Shaping a minibinder against a bacterial DUF1540 domain-containing protein

The target sequence: MTQLPVISTCSVEGCSYNHDHDCHAGAITVTGDHSACGTYIHTDSPAGNDTTAQVGACHRADCVHNESLECHAESIEIGAGDDPADCLTYAASA

The starting minibinder: LSIEEISDEFVRLARKQAKKFGVTRPVSDKEIRRQAYEVHKEEPQLSPFAKAVNTANEILLILQQ

Folding the sequences together gives this model.
Amino acid sequence: MTQLPVISTCSVEGCSYNHDHDCHAGAITVTGDHSACGTYIHTDSPAGNDTTAQVGACHRADCVHNESLECHAESIEIGAGDDPADCLTYAASA
Amino acid sequence: LSIEEISDEFVRLARKQAKKFGVTRPVSDKEIRRQAYEVHKEEPQLSPFAKAVNTANEILLILQQ
């Protein structure tokens, strides 16, 4: 059984999917020049389901964890960076 | 990948992933194939499992409407 990494913690409390530092989206996509969480939203209401999100895709092909647009880290962390919500686990390869 | 990779086997896998996300409402094969086609267009390089997870997520988002 193949599996994808989960969001181990998300410190972006402004995101509607964040409940007690867990991401409750089904899956997220990491994208952009600063490895942003492209699934981040801010609405007036809580969003998401009862499960912890997985990384469905990552567009940062230069990340050491990226293979064919998939993240192969054990898990990732999301927090504020250059964007409101960035992947803090991103690590550039050579 | 081609349209034939949106097979009955893929549909079954995507439905299984949607159940893991908590989707309990029935979803037609046609709707699953439509979302799978969009996922393939966006990230054609993903493995079938990753495409199934992303397809299931799109279905979850639709049903949360």

The binder rests against target loops, using its third helix, the loop before it, and F21 on its first helix. Changes always refer to the binder, and target residues are marked as such. All structures and outcomes here are computed, and none has been checked by experiment.

Binder loop residue Q45 lies against target S68 and L69, while N57 on helix 3 hydrogen-bonds to the backbone of target G26 and A27. Does Q45D/N57M loosen the starting design's hold? Prediction: yes, greatly. No reliable placement emerges. Methionine cannot make asparagine's hydrogen bonds, a plausible cause, though D45 may contribute.

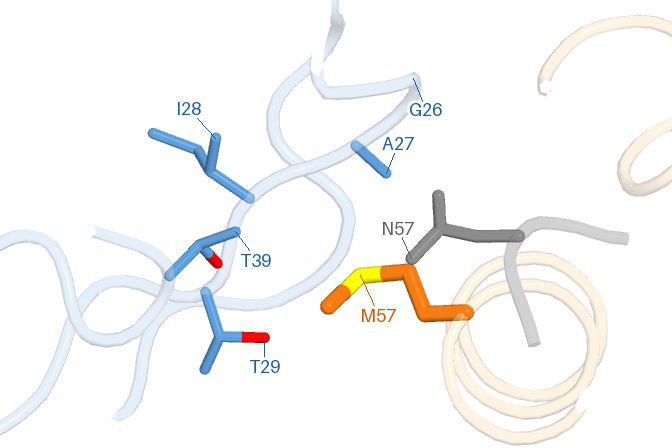
N57M near target G26 and A27, with the old side chain gray, the new one orange and target residues blue. These views use one predicted model apiece and draw its polar contacts as dashes; a bond that most other predictions lack is treated as absent in the text.

On helix 3, A50 sits against target L4 and E70, and L61 grazes target Y17. If we make A50E/L61I, do we lose affinity? Prediction: yes, it falls sharply. The model finds no convincing pose. Glutamate probably crowds the site and repels target E70.

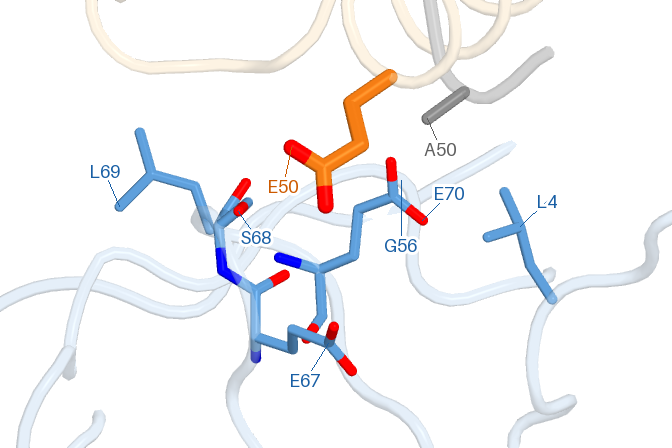
A50E overlaid on the earlier pose, near target L4 and E70.

Loop residue E43 touches target A57 and L69 and hydrogen-bonds to target H59, while L61 remains peripheral. Is binding with E43Y/L61R tighter, looser or the same? Prediction: tighter, and this becomes the current lead. Y43 keeps those contacts and also rests against target H59, and R61 hydrogen-bonds to the backbone of target A25 and A27. N57 loses target G26, and L46 loses target A57. Broader ring contact and arginine's reach toward backbone carbonyls could each help.

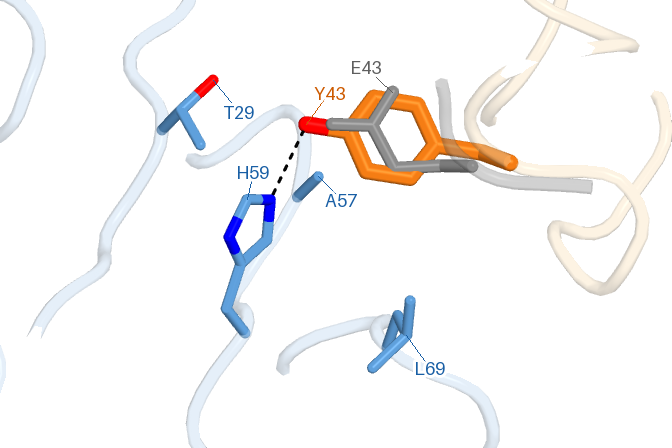
E43Y among target A57, H59 and L69.

A50 adjoins target L4 and E70, and R61 bonds to the target backbone. Is it correct that A50R/R61Q outperforms the current lead? Prediction: no, it falls far short. Its placement is uncertain. Both charges at position 50 have now fared badly, suggesting limited room, although R61 is also removed here.

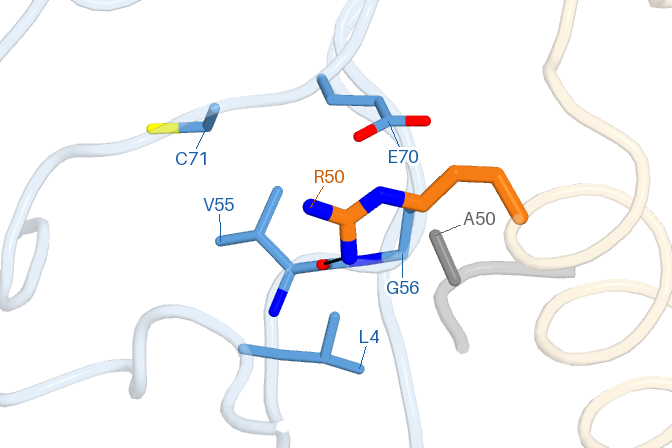
A50R near target L4, G56 and E70.

Loop residue S47 hydrogen-bonds to target E70, and F49 on helix 3 covers target T2, Q3 and L4. Is S47E/F49L worse at binding than the current lead? Prediction: yes, worse. E47 keeps only a backbone hydrogen bond to target E70, L49 skims target T2 and Q3, and R61 loses its bond to target A27. Setting like charges together may be the cost.

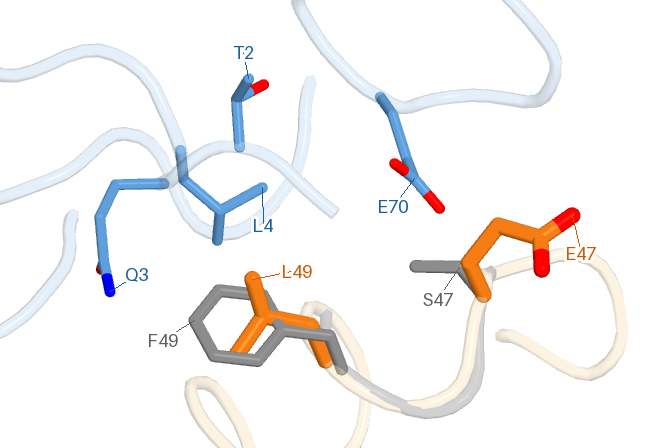
S47E and F49L with target T2, Q3, L4 and E70.

N54 on helix 3 hydrogen-bonds to the backbone of target G56, and R61 to that of target A25 and A27. Does N54D/R61P outbind the current lead? Prediction: no, it does far worse. The binder adopts another pose, with D54 bonding to target T29 and H59 and P61 disengaged. Aspartate lacks asparagine's donor group and proline disrupts helices, so either could be responsible.

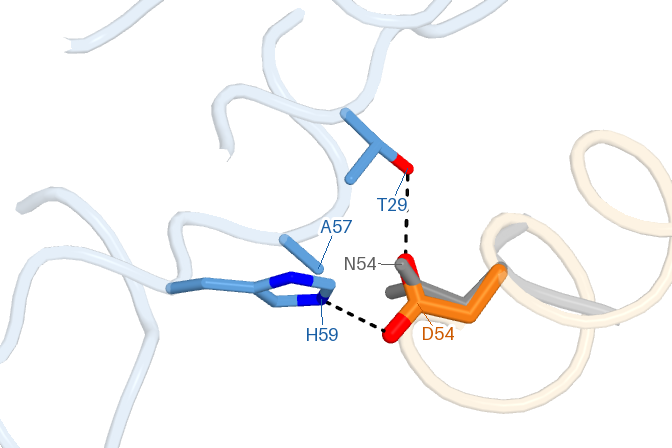
N54D near target T29, A57 and H59, with the old binder overlaid on the new pose.

On helix 3, V53 contacts target L4, and L60 brushes target A25, G26 and N49. Does V53L/L60K weaken the hold? Prediction: yes, it weakens. L53 additionally reaches target A27 and K60 bonds to the backbone of target A25, but R61 loses its bond to target A27. The newcomers may disturb that arginine.

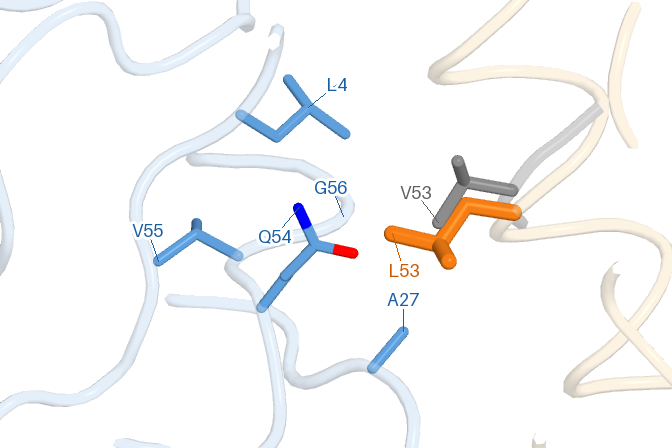
V53L near target L4 and A27.

Q45 lies along target S68 and L69, and F49 along target T2 to L4. Does Q45N/F49S cost affinity? Prediction: no, it stays about the same, and the current lead stands. N45 just reaches target S68, and S49 has no lasting contact. These original contacts therefore seem dispensable.

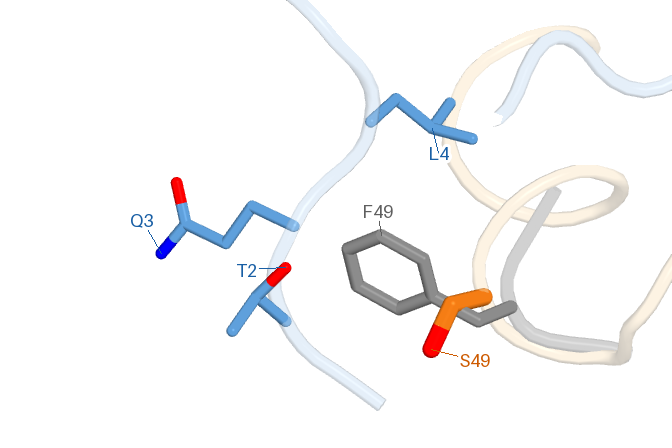
F49S beside target T2, Q3 and L4.

L60 lightly meets target A25, G26 and N49, beside R61's backbone bonds. Is L60R/R61H tighter, looser or the same? Prediction: looser. R60 rests on target A25 and bonds to its backbone, while H61 makes no stable contact. Arginine one position earlier apparently cannot substitute.

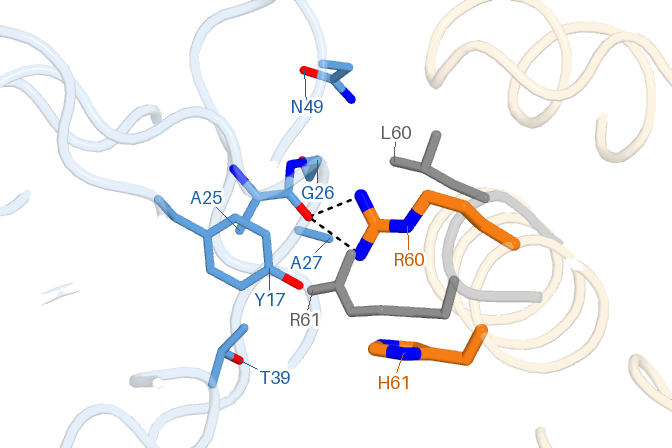
L60R and R61H near target A25, G26 and A27.

Loop residue L46 contacts target L69 and E70, and F49 covers target T2 to L4. Is it fair to say L46S/F49E beats the current lead? Prediction: no, it underperforms. S46 only grazes target S68 and E70, and E49 only skims its old partners. Since serine at 49 was tolerated, the lost leucine or the added charge is the likelier cause.

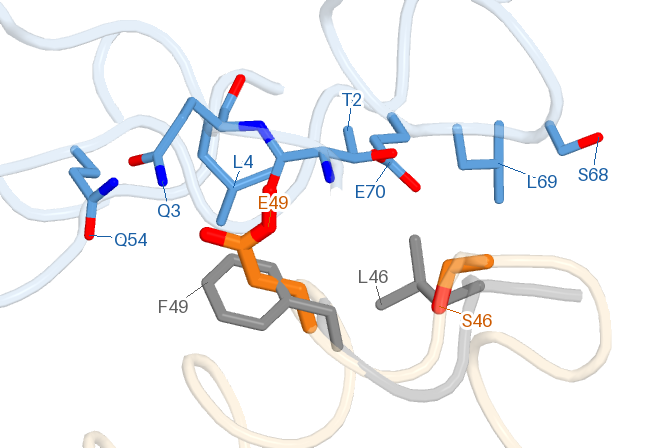
L46S and F49E near target T2, Q3, L4, S68, L69 and E70.

Q45 touches target S68 and L69, whereas L63 on helix 3 has no regular target partner. Is Q45L/L63A a poorer binder? Prediction: no, it is better and becomes the current lead. L45 merely brushes target S68, A63 stays clear, and L46 loses target L69. The contacts do not explain the gain.

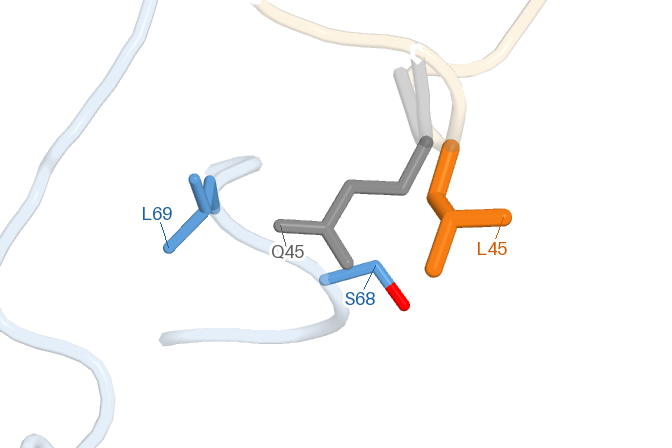
Q45L beside target S68 and L69.

F21 rests on target G26 and bonds through its backbone to target N49, while Q64 on helix 3 grazes target Y17, G48 and N49. Does F21W/Q64E outperform the current lead? Prediction: no, they perform alike, so neither change is kept. W21 lies against target G26 and N49 without the backbone bond, and E64 hydrogen-bonds to target Y17. Gains and losses may cancel.

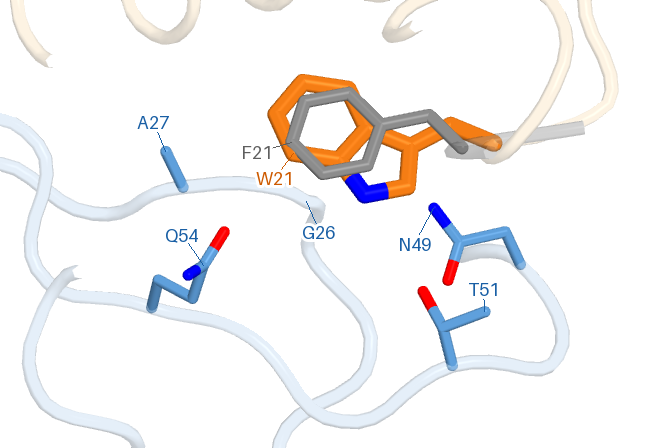
F21W near target G26 and N49.

F21 meets target G26 and N49, and L46 leans on target E70. Does F21E/L46Y reduce the hold? Prediction: yes, severely. No dependable pose remains. Glutamate gives up the ring that covers the target glycine, and tyrosine may be too bulky for the binder's loop.

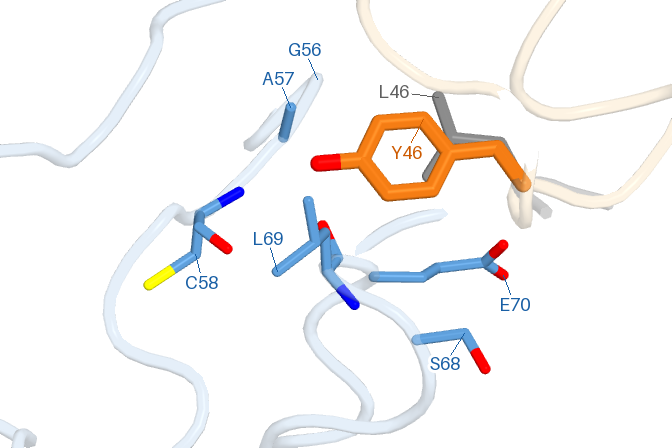
L46Y overlaid on the earlier pose, near target L69 and E70.

F49 covers target T2 to L4, and N57 bonds to the backbone of target A27. With F49Y/N57Q, do we lose affinity? Prediction: yes, a great deal. Y49 adds a hydrogen bond to target Q54 and Q57 bonds to the backbone of target G26 and A27, but R61 loses its backbone bonds. The longer glutamine may displace the helix, so new bonds need not mean a better fit.

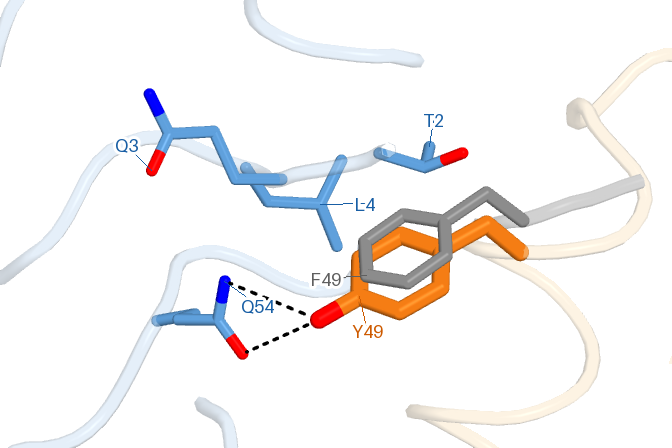
F49Y with target T2, Q3, L4 and Q54.

K20 on helix 1 skims target T51, and E42 on helix 2 has no consistent target contact. Is K20Y/E42Q tighter, looser or the same? Prediction: tighter, making it the current lead. Y20 settles against target T51, while Q42 stays away. The ring probably offers a firmer surface than flexible lysine, though removing the charge at 42 might also help.

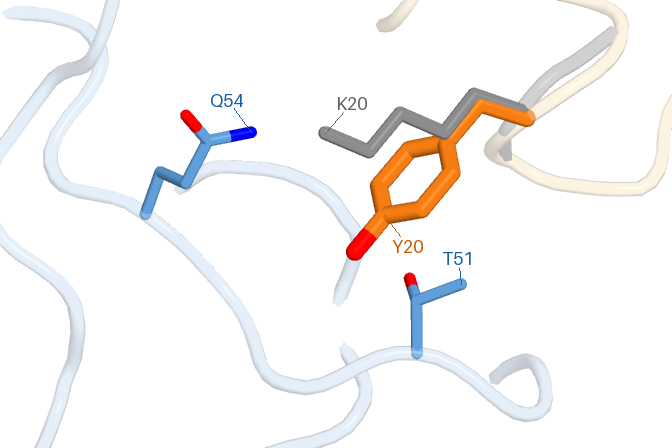
K20Y near target T51 and Q54.

S47 bonds to target E70 through side chain and backbone, and Q64 brushes target Y17 and G48. Does S47N/Q64I surpass the current lead? Prediction: no, it trails badly. N47 still bonds to target E70, but the backbone bond disappears, as does A50's contact there. I64 only grazes target G48. Serine's small size may let the loop approach closely.

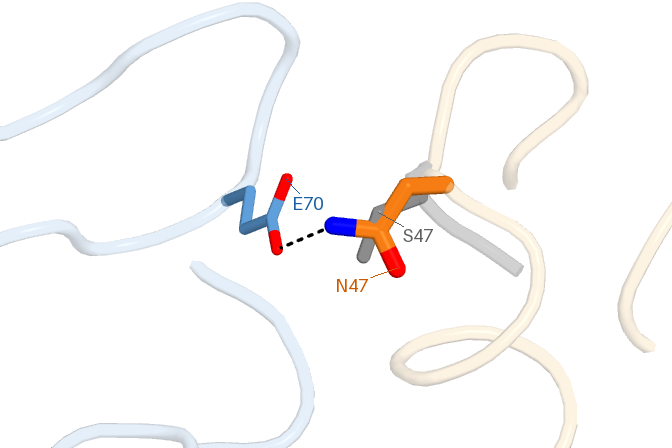
S47N beside target E70.

Y20 rests on target T51, and N57 bonds to the backbone of target A27. Is Y20T/N57Y worse at binding? Prediction: yes, far worse. The binder cannot be placed reliably. Position 57 again seems to resist a larger residue, though losing Y20's ring may add to the damage.

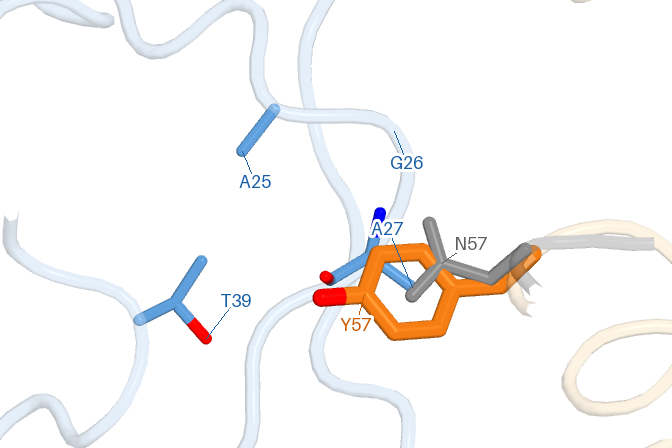
N57Y overlaid on the earlier pose, near target G26 and A27.

Y20 contacts target T51, and Y43 lies against target A57, H59 and L69. Does Y20W/Y43R outperform the current lead? Prediction: no, it is much weaker. The pose shifts, W20 disengages, R43 only brushes target T2 and L4, and R61's backbone bonds vanish. Losing the tyrosine at 43 may unseat the binder.

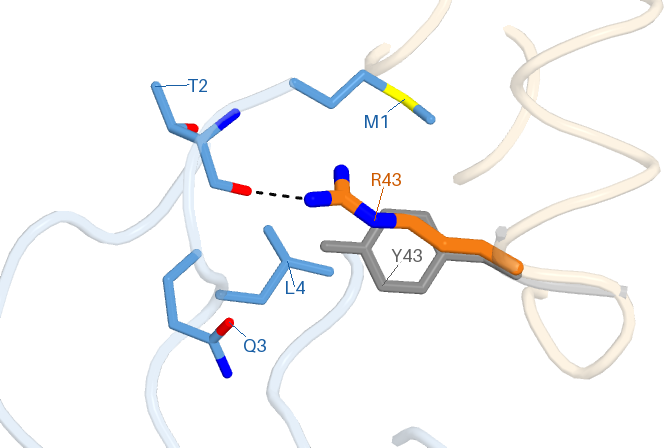
Y43R near target T2 and L4, with the old binder overlaid on the new pose.

The best design carries K20Y/E42Q/E43Y/Q45L/L61R/L63A, and its confidently modelled interface is predicted to be far better than the starting one: LSIEEISDEFVRLARKQAKYFGVTRPVSDKEIRRQAYEVHKQYPLLSPFAKAVNTANEILRIAQQ

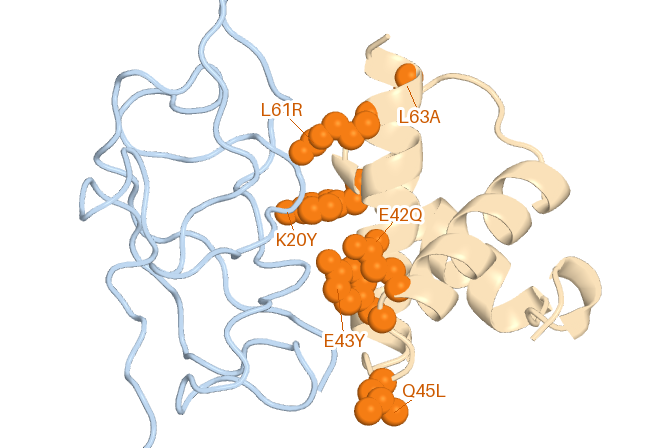
The final complex, with the target pale blue, the binder pale orange and side chains that differ from the start as orange spheres.

Because changes came in pairs, individual preferences remain inferences. The predictions favor hydrogen bonds from helix 3 to the target's loop backbone: N54 to target G56, N57 to target A27, and the long R61 to target A25 and A27. They favor small S47 and A50 beside target E70, with compact hydrophobic L46 and V53 against target E70 and L4 respectively. Aromatic rings suit position 43 by target A57, H59 and L69, position 20 by target T51, and position 21 by target G26.

Positions 45 and 49 look more forgiving. The predictions argue against enlarging 47, 50 or 57, placing acids beside target E70, putting proline in helix 3, or gaining new contacts at the expense of R61's backbone bonds.